Fitting an antibody to the charged strands of a YlxP-like protein

How does a binder hold a surface where greasy side chains lie among charges of both signs? This site on a YlxP-like protein from Thermoactinomycetaceae mixes leucine, valine and tryptophan with arginines and acids, across strands and neighbouring loops. Covering hydrocarbon is generally favourable, but covering a charge without giving it a partner is costly.

The target sequence is: MHIGLLDCRCLLPGATSLKDKRRAVKSGLSRIRHRLNLSVAEVGAQDNRRWAELAVAGVGSDRRIVEKELQEAMRLLESVHDLEIVDAEISFL

The starting antibody Fv is: VH: QVQLVQSGAEVKKPGASVKVSCKGSGYTFTQDDMHWVRQAPGQRLEWIGEIDPESGETKYNQKFKGRVTLTVDISASTAYMELSSLRSEDTAVYYCARLIPDSAGVQMIWGQGTLVTVSS VL: DVVMTQSPLSLPVTPGEPASISCRSSQSGHRVPSKLGLNWYLQKPGQSPQLLIYGASNRASGVPDRFSGSGSGTDFTLKISRVEAEDVGVYYCMQGAKHPYTFGQGTKVEIK

Here is the predicted structure of the unmutated complex.
């Protein structure tokens, strides 16, 4: 059994309000939930309009499959307009 | 013209506290996070922490946990760094820095620095 | 913490010649797209650090085009195509991607 974690620190360079930031973050989380069988949440910087800390977790019997799913989650986050990944780390528990 | 102007040099004894101010002008003060960095003689630059002036949210380098407090006064467009329980190794130039993100990266624009001397 | 390691730490140069400074980040985990937080600063004698390059390769406003940055992943390079006397000082790389933000040791560039 493998438990994989993707930790992201994301920038919202165009956000002028916390509402704008939350809309973009929710769009990214929704894309992951809709397309992938992964758990996803905003885990930090919730009150900062320019930054978001996001986490994505997956479980499976094949580490390579879990890692590929987490990499796809990262690509989905990169597709969100006005959201830029500044730092990302995939790790296994 | 965008400027970060810091308070003047300070001399302190071990065990005291120091509060350095950083006044921003030429931009909307609440627009960008304010960072603090120090440089001890002959040492690396060290990130101390950051504050979001709009929300008051802070992040600190764990190295300074319990000794540093970052605050802002929005009406004065001024950020403050208070460092307590000073030691001789806290002798350094302390900088405020404005963090300006865009899609190409994250810029950090610095104040002129404040020398804090802790003499035993 | 991410450790930033610069090489060389001292770089004597002749005016008009090129210079190159490397910066390597320590990383854990499998993938870190960190170049957006990678900055280069010059600290001239008696001055605060000034931004040269941000996002690994973007020159800050007013920085001459003899300065260029490159790299990705863990390895980054600052190049000066033709060193001028005004370029003396200490060069630092910084990562601003992961808390705490961290700096390299500095590279002292001086005229031979």
């Amino acid at each position: 059994m493998h438990i994989g974690l993707l930790d992201c620190r994301c920038l919202l360079p165009g956000a002028t309000s916390l509402k704008d930031k939350r809309r973009a973050v929710k769009s990214g989380l929704s894309r992951i939930r809709h397309r992938l069988n992964l758990s996803v949440a905003e885990v930090g910087a919730q009150d900062n309009r320019r930054w978001a800390e996001l986490a994505v977790a997956g479980v499976g019997s094949d580490r390579r499959i879990v890692e590929k799913e987490l990499q796809e989650a990262m690509r989905l986050l990169e597709s969100v307009h006005d959201l830029e990944i500044v730092d990302a780390e995939i790790s296994f528990l | 013209q965008v400027q970060l102007v810091q308070s003047g040099a300070e001399v302190k004894k071990p065990g005291a506290s120091v509060k350095v101010s950083c006044k921003g002008s030429g931009y909307t003060f609440t627009q960008d996070d304010m960072h603090w960095v120090r440089q001890a003689p002959g040492q690396r630059l060290e990130w101390i922490g950051e504050i979001d002036p709009e929300s008051g949210e802070t992040k600190y380098n764990q190295k300074f946990k319990g000794r540093v407090t970052l605050t802002v006064d929005i009406s004065a467009s001024t950020a403050y760094m208070e460092l307590s329980s000073l030691r001789s190794e806290d002798t350094a130039v302390y900088y405020c820095a404005r963090l300006i993100p865009d899609s190409a990266g994250v810029q950090m624009i610095w104040g002129q620095g404040t020398l804090v001397t802790v003499s035993s | 913490d991410v450790v930033m390691t610069q090489s060389p730490l001292s770089l004597p140069v002749t005016p008009g010649e090129p210079a190159s400074i490397s910066c390597r980040s320590s990383q854990s985990g499998h993938r870190v797209p960190s170049k957006l937080g990678l900055n280069w600063y010059l600290q001239k004698p008696g001055q605060s650090p000034q931004l040269l390059i941000y996002g690994a390769s973007n020159r800050a406003s007013g920085v001459p085009d003899r300065f260029s940055g490159s790299g990705s992943g863990t390895d980054f390079t600052l190049k000066i195509s033709r060193v001028e006397a005004e370029d003396v000082g200490v060069y630092y790389c910084m990562q601003g991607a992961k808390h705490p933000y961290t700096f390299g040791q500095g590279t002292k560039v001086e005229i031979k």

HC and LC mark the antibody's heavy and light chains, each numbered sequentially, and residues without a chain label belong to the target. Every structure and effect on binding here is a computer prediction, not a measurement.

At the start, HC loops meet the target's Asn48, Arg49, Arg50 and Glu53 through polar contacts and rest against Leu11 and Trp51. The LC surrounds Arg9 and reaches Val86, Glu89 and Ile90. Each round tests one change against the incumbent, the best design so far.

Problem: What does LC p.Gly29Leu do in CDR-L1?

Solution: It is predicted to be strongly deleterious. LC Gly29 has no steady target contact, yet the leucine variant cannot be placed reliably on the target. Contacts do not explain this, though the loop may need glycine's flexibility or small size.

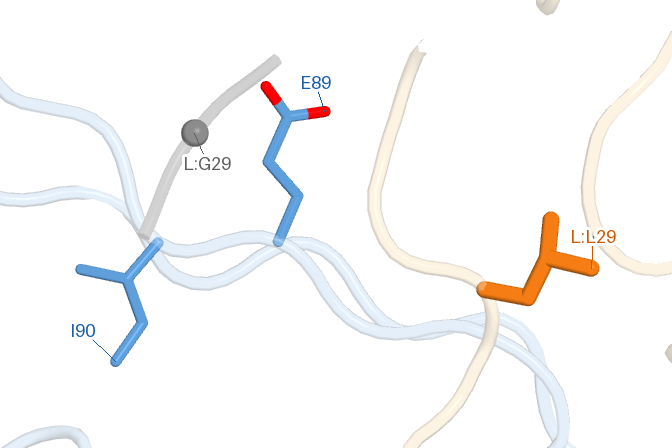
LC p.Gly29Leu is overlaid on the earlier pose, with the old residue gray, the new one orange, and target Glu89 and Ile90 blue. These views use one predicted model apiece and draw its polar contacts as dashes; some don't hold up in repeat predictions, and the text doesn't count them.

Problem: How does HC p.Pro101Val fare in CDR-H3?

Solution: Predicted binding is improved, and this becomes the incumbent. Proline lies against Leu11 and Arg50, whereas valine lies against Leu11 and Trp51, plausibly a better match for its branched hydrocarbon. Elsewhere, HC Val106 gains contact with Leu11 and LC Lys98 pairs with Asp87, while HC Asp32 loses its salt bridge to Arg50.

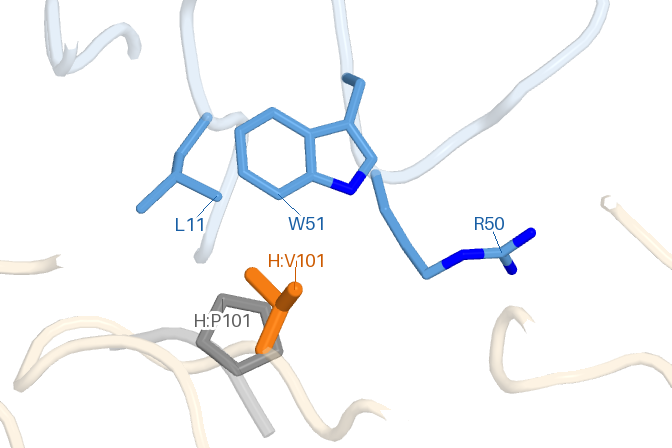
HC p.Pro101Val is shown with target Leu11, Arg50 and Trp51.

Problem: What follows from HC p.Asp32Tyr in CDR-H1?

Solution: Predicted affinity falls sharply. The aspartate now only grazes Arg50, but with tyrosine no dependable binding arrangement emerges. A small acid may still matter beside this arginine-rich target loop, or the ring may not fit.

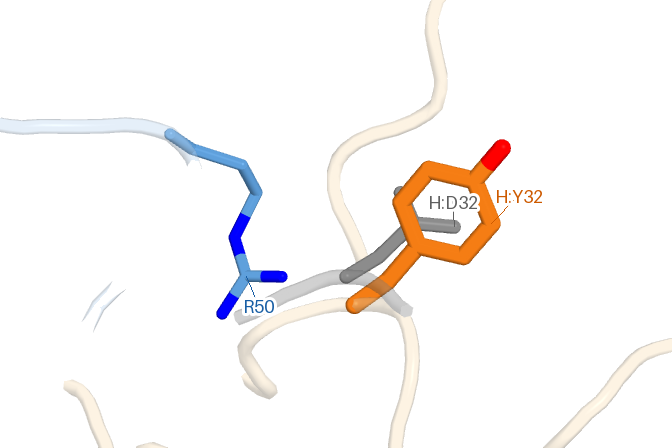
HC p.Asp32Tyr is superimposed on the earlier pose beside target Arg50.

Problem: What about the neighbouring change, HC p.Gln31Ala?

Solution: It is predicted to be neutral, so the incumbent stays. Glutamine and alanine both hydrogen-bond to Arg49 and Arg50 through their backbone, which probably explains why shortening the side chain matters so little.

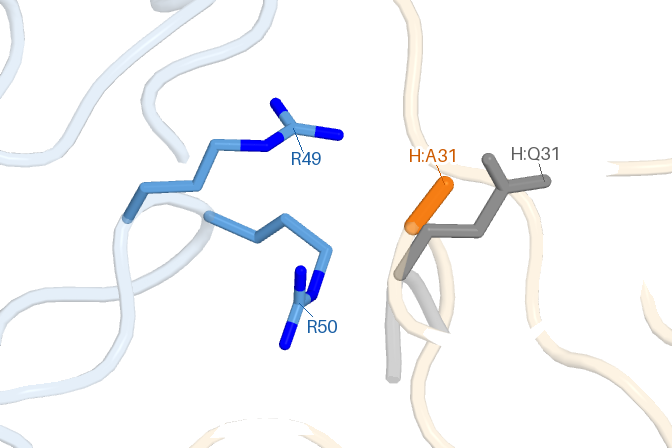
HC p.Gln31Ala appears with target Arg49 and Arg50.

Problem: How does CDR-L3 respond to LC p.Gly96Glu?

Solution: The modelled interaction gets much weaker. In the incumbent, this glycine sits just within reach of Arg9 and Trp51, while the glutamate variant has no trustworthy bound structure. An acid could in principle pair with Arg9, but there may be too little room for it here.

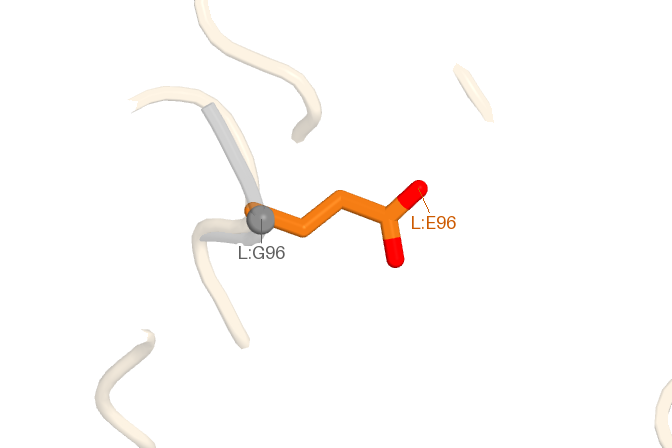
LC p.Gly96Glu is overlaid on the earlier pose, with no target residue near enough to draw.

Problem: What is the effect of HC p.Leu99Trp in CDR-H3?

Solution: It is predicted to be very harmful. Leucine brushes the target's Trp51, and with tryptophan in its place the antibody's position becomes uncertain. The double ring may crowd the base of the loop, since a light contact need not mean spare room.

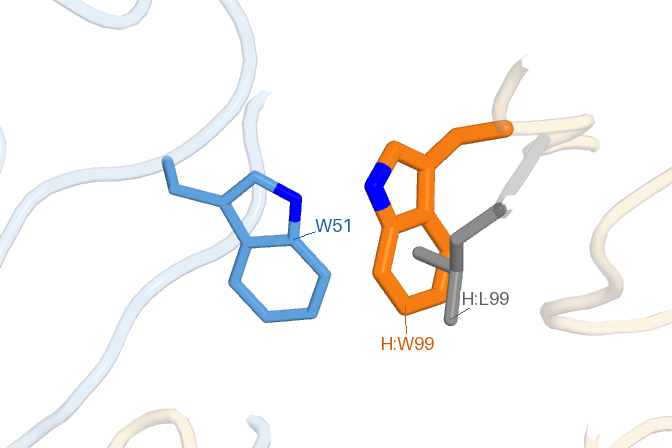
HC p.Leu99Trp is drawn beside target Trp51.

Problem: Does an aromatic ring in CDR-H1, through HC p.Gln31Tyr, make a difference?

Solution: Predicted binding is essentially unchanged, and glutamine stays. Tyrosine keeps the backbone hydrogen bonds to Arg49 and Arg50 and also leans against Arg49. Aromatic rings often pair well with arginine, but this added contact brings no evident advantage.

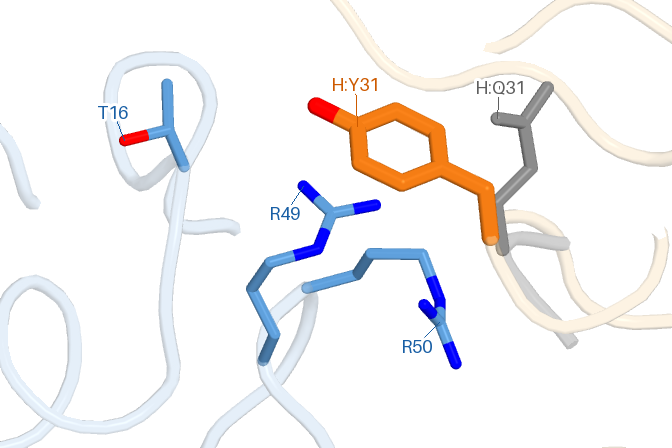
HC p.Gln31Tyr is shown with target Thr16, Arg49 and Arg50.

Problem: What happens with HC p.Val106Phe in CDR-H3?

Solution: Predicted binding is greatly reduced. Valine nestles against Leu11 and Trp51, whereas the phenylalanine variant yields no convincing complex. Both side chains are hydrophobic, so the likely trouble is the size and shape of the rigid ring.

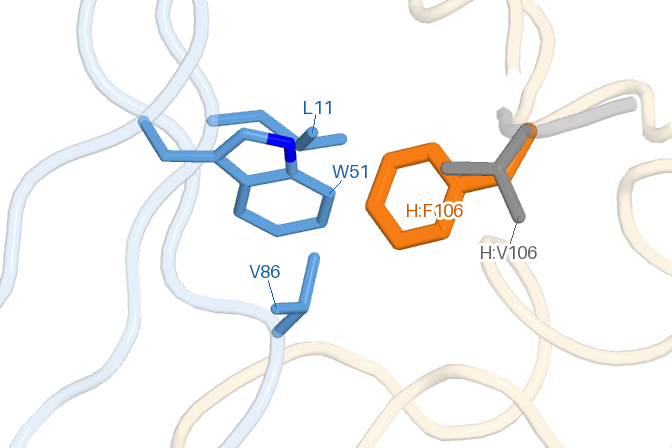
HC p.Val106Phe is placed on the earlier pose among target Leu11, Trp51 and Val86.

Problem: How does LC p.Lys98Pro play out in CDR-L3?

Solution: It is predicted to be deleterious. Lysine touches Asp87 and forms salt bridges with both Asp87 and Glu89. Proline still touches Asp87 but has no charge to offer, and LC Tyr101 stops resting against Arg9. Lost charge pairing is the simplest reading, although proline may also reshape the loop.

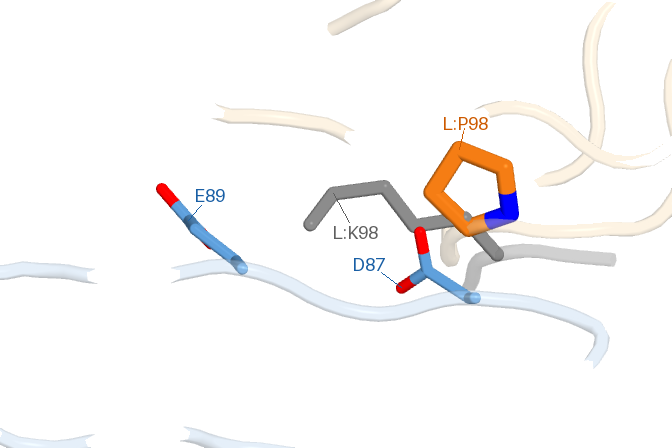
LC p.Lys98Pro appears beside target Asp87 and Glu89.

Problem: What does LC p.Ala97Met do one position earlier?

Solution: The modelled interaction gets weaker. The backbone hydrogen bond to Arg9 survives, but alanine's contact with Val86 goes. HC Val101 also trades Trp51 for Pro13, and LC Leu36 picks up Leu11. The longer side chain seems to unsettle a close fit shared by several loops.

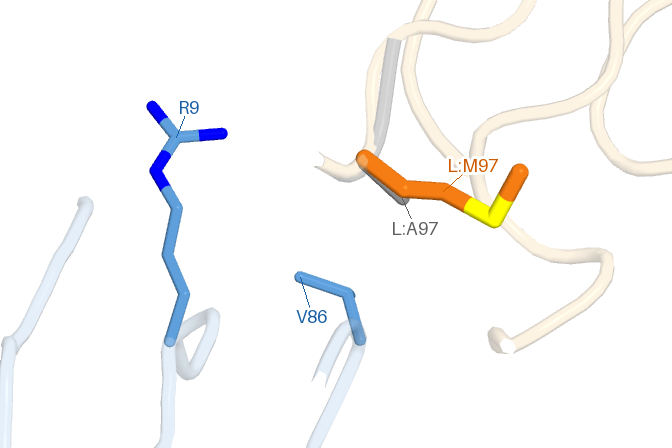
LC p.Ala97Met is shown with target Arg9 and Val86.

Problem: What comes of a positive charge in CDR-H1, through HC p.Gln31Lys?

Solution: The change is predicted to be harmless but brings no gain, and is not kept. The backbone still bonds to Arg50, though no longer to Arg49. With alanine, tyrosine and lysine all roughly matching glutamine, the side chain here appears to matter little.

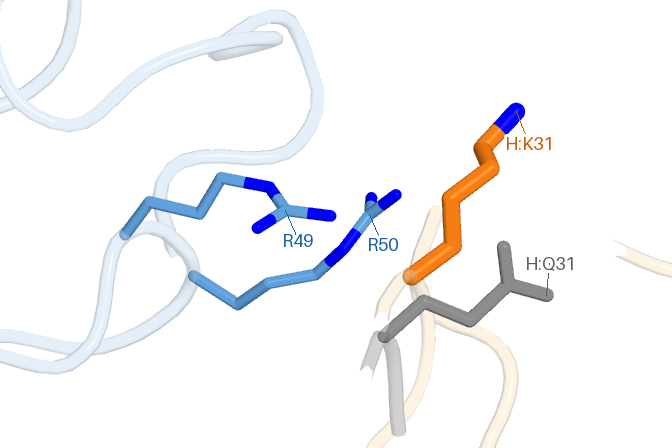
HC p.Gln31Lys is drawn with target Arg49 and Arg50.

Problem: How does CDR-H3 take HC p.Val106Ile?

Solution: Predicted affinity rises, and the change joins HC p.Pro101Val in the incumbent. Isoleucine keeps valine's contacts with Leu11 and Trp51, while HC Val101 gains Pro13. Set beside phenylalanine, this suggests room for slightly more branched hydrocarbon but not for an aromatic ring.

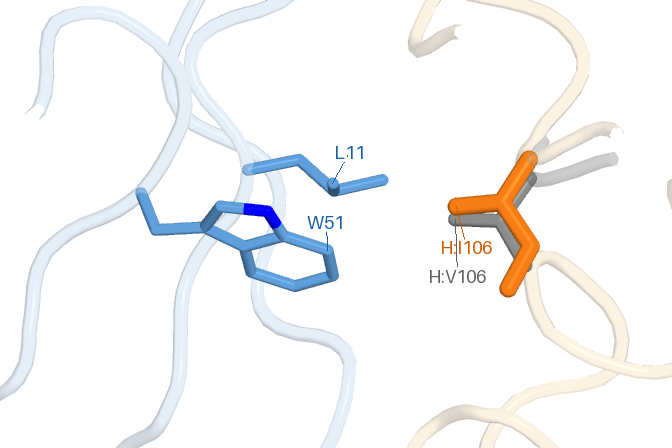
HC p.Val106Ile appears with target Leu11 and Trp51.

Problem: What is the result of LC p.Arg31Tyr in CDR-L1?

Solution: Predicted binding is reduced. Arginine forms a salt bridge with Glu78 and lies against Ala88. Tyrosine keeps Ala88 and adds Met74, but gives up the bridge. Elsewhere, HC Val101 meets Arg50, LC Leu36 meets Glu84, and HC Asp52 loses a hydrogen bond to Asn48. The added packing apparently does not repay the lost polar contacts.

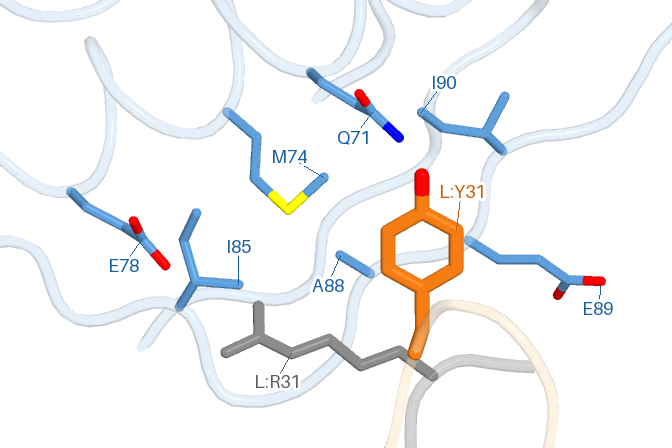
LC p.Arg31Tyr is shown among target residues including Met74, Glu78 and Ala88.

Problem: And LC p.Leu36Arg, further along that loop?

Solution: It is predicted to be beneficial and is carried forward. Leucine rests only on Val86. Arginine keeps that contact, lies along Glu84, forms a salt bridge with it and hydrogen-bonds to the backbone of Ile85. Its hydrocarbon stem and charged tip seem well suited to a valine beside an acid. The gain comes despite the loss of contacts between HC Asp52 and Asn48, LC Arg31 and Ala88, and the backbones of LC Ser34 and Val86.

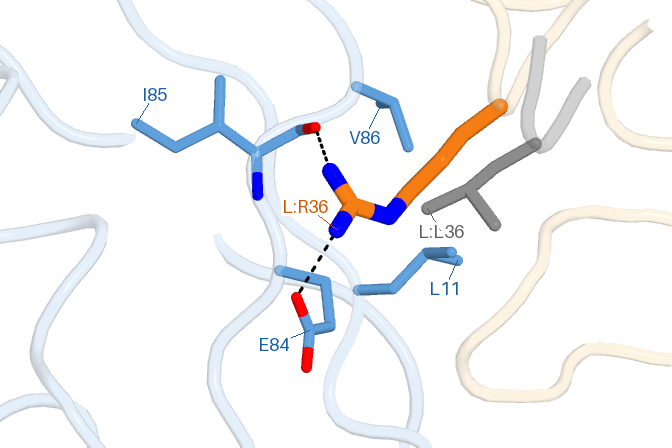
LC p.Leu36Arg is drawn with target Leu11, Glu84, Ile85 and Val86.

Problem: What does HC p.Ser103Arg do in CDR-H3?

Solution: Predicted affinity stays about level, so serine remains. Serine only skims Pro13 and Glu84, while arginine settles against Pro13 and forms a salt bridge with Asp82. LC Arg31 also pairs with Glu89. The cost of ordering and desolvating long charged side chains may cancel these gains.

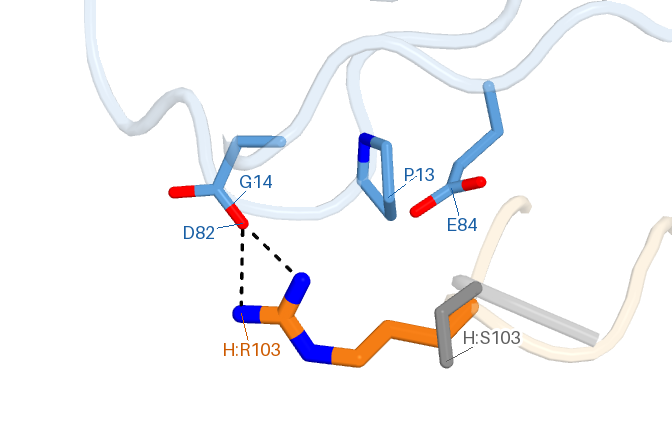
HC p.Ser103Arg appears with target Pro13, Gly14, Asp82 and Glu84.

Problem: How does LC p.His30Leu fare in CDR-L1?

Solution: It is predicted to be neutral, and the incumbent stands. Histidine by now makes only glancing contact with Ala88, Glu89 and Ile90. Leucine sits against Glu67 and Ile90, with a hydrogen bond between its backbone and that of Ile90. The contacts do not explain why no benefit follows.

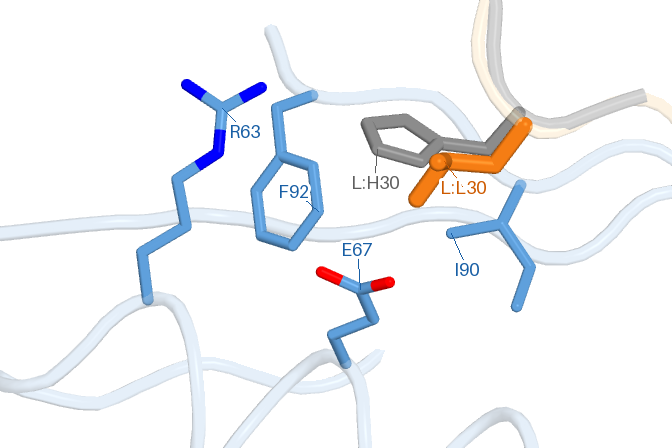
LC p.His30Leu is shown with target Arg63, Glu67, Ile90 and Phe92.

Problem: What happens with LC p.Gly96Trp in CDR-L3?

Solution: Predicted affinity falls steeply. Tryptophan preserves the backbone hydrogen bond that glycine makes to Arg9 in this incumbent, and adds contacts with Leu11, Trp51 and Val86. However, HC Val101 loses Trp51 and LC Arg36 loses its bond to Ile85, suggesting that the ring displaces useful neighbours. Since glutamate also fares badly here, bulk is the likely common cause.

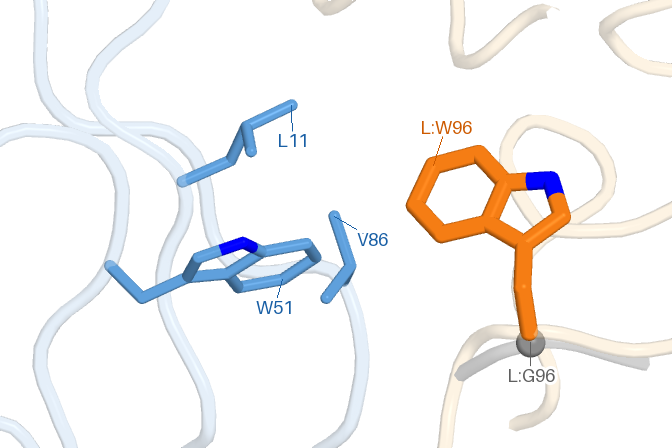
LC p.Gly96Trp is drawn among target Leu11, Trp51 and Val86.

The best design in the series is HC p.Pro101Val + HC p.Val106Ile + LC p.Leu36Arg. Its predicted binding is greatly improved over the start, and its interface is modelled with confidence.

Its sequence is: VH: QVQLVQSGAEVKKPGASVKVSCKGSGYTFTQDDMHWVRQAPGQRLEWIGEIDPESGETKYNQKFKGRVTLTVDISASTAYMELSSLRSEDTAVYYCARLIVDSAGIQMIWGQGTLVTVSS VL: DVVMTQSPLSLPVTPGEPASISCRSSQSGHRVPSKRGLNWYLQKPGQSPQLLIYGASNRASGVPDRFSGSGSGTDFTLKISRVEAEDVGVYYCMQGAKHPYTFGQGTKVEIK

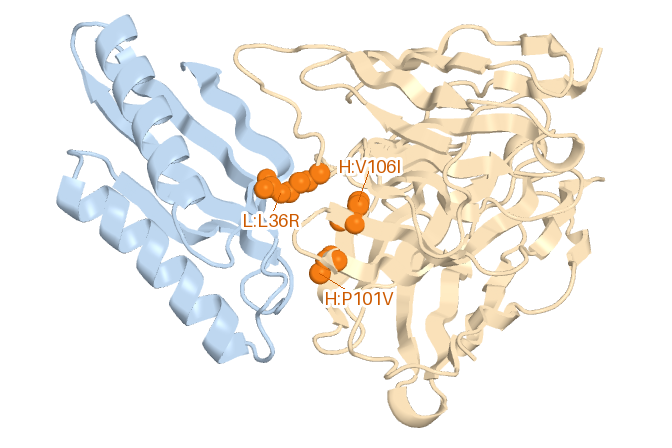
The whole final complex shows the target in pale blue and the antibody in pale orange, with side chains that differ from the start as orange spheres.

What does this target want from a binder? Over Leu11 and Trp51, the predictions favour medium-sized, branched hydrocarbons. HC Leu99, HC Val101 and HC Ile106 all meet Trp51 in the final model, and HC Val101 also covers Leu11. Around Arg9 they favour small residues, LC Gly96 and LC Ala97, which bond through their backbones while LC His99 and LC Tyr101 add packing and hydrogen bonds.

Facing the target's acids, the predictions favour long, positive side chains: LC Arg36 at Glu84, LC Lys98 at Glu89, and arginine over tyrosine at LC position 31. HC Asp33 and HC Asp52 pair with Arg50, and HC Lys59 with Glu53, although no round tests them. HC positions 31 and 103 and LC position 30 tolerate the replacements tried.

The predictions argue against enlarging LC Gly29, LC Gly96 or LC Ala97, against proline at LC position 98, and against aromatic rings at HC positions 32, 99 and 106. They favour side chains that suit the local space and charge over those that merely touch more of the target.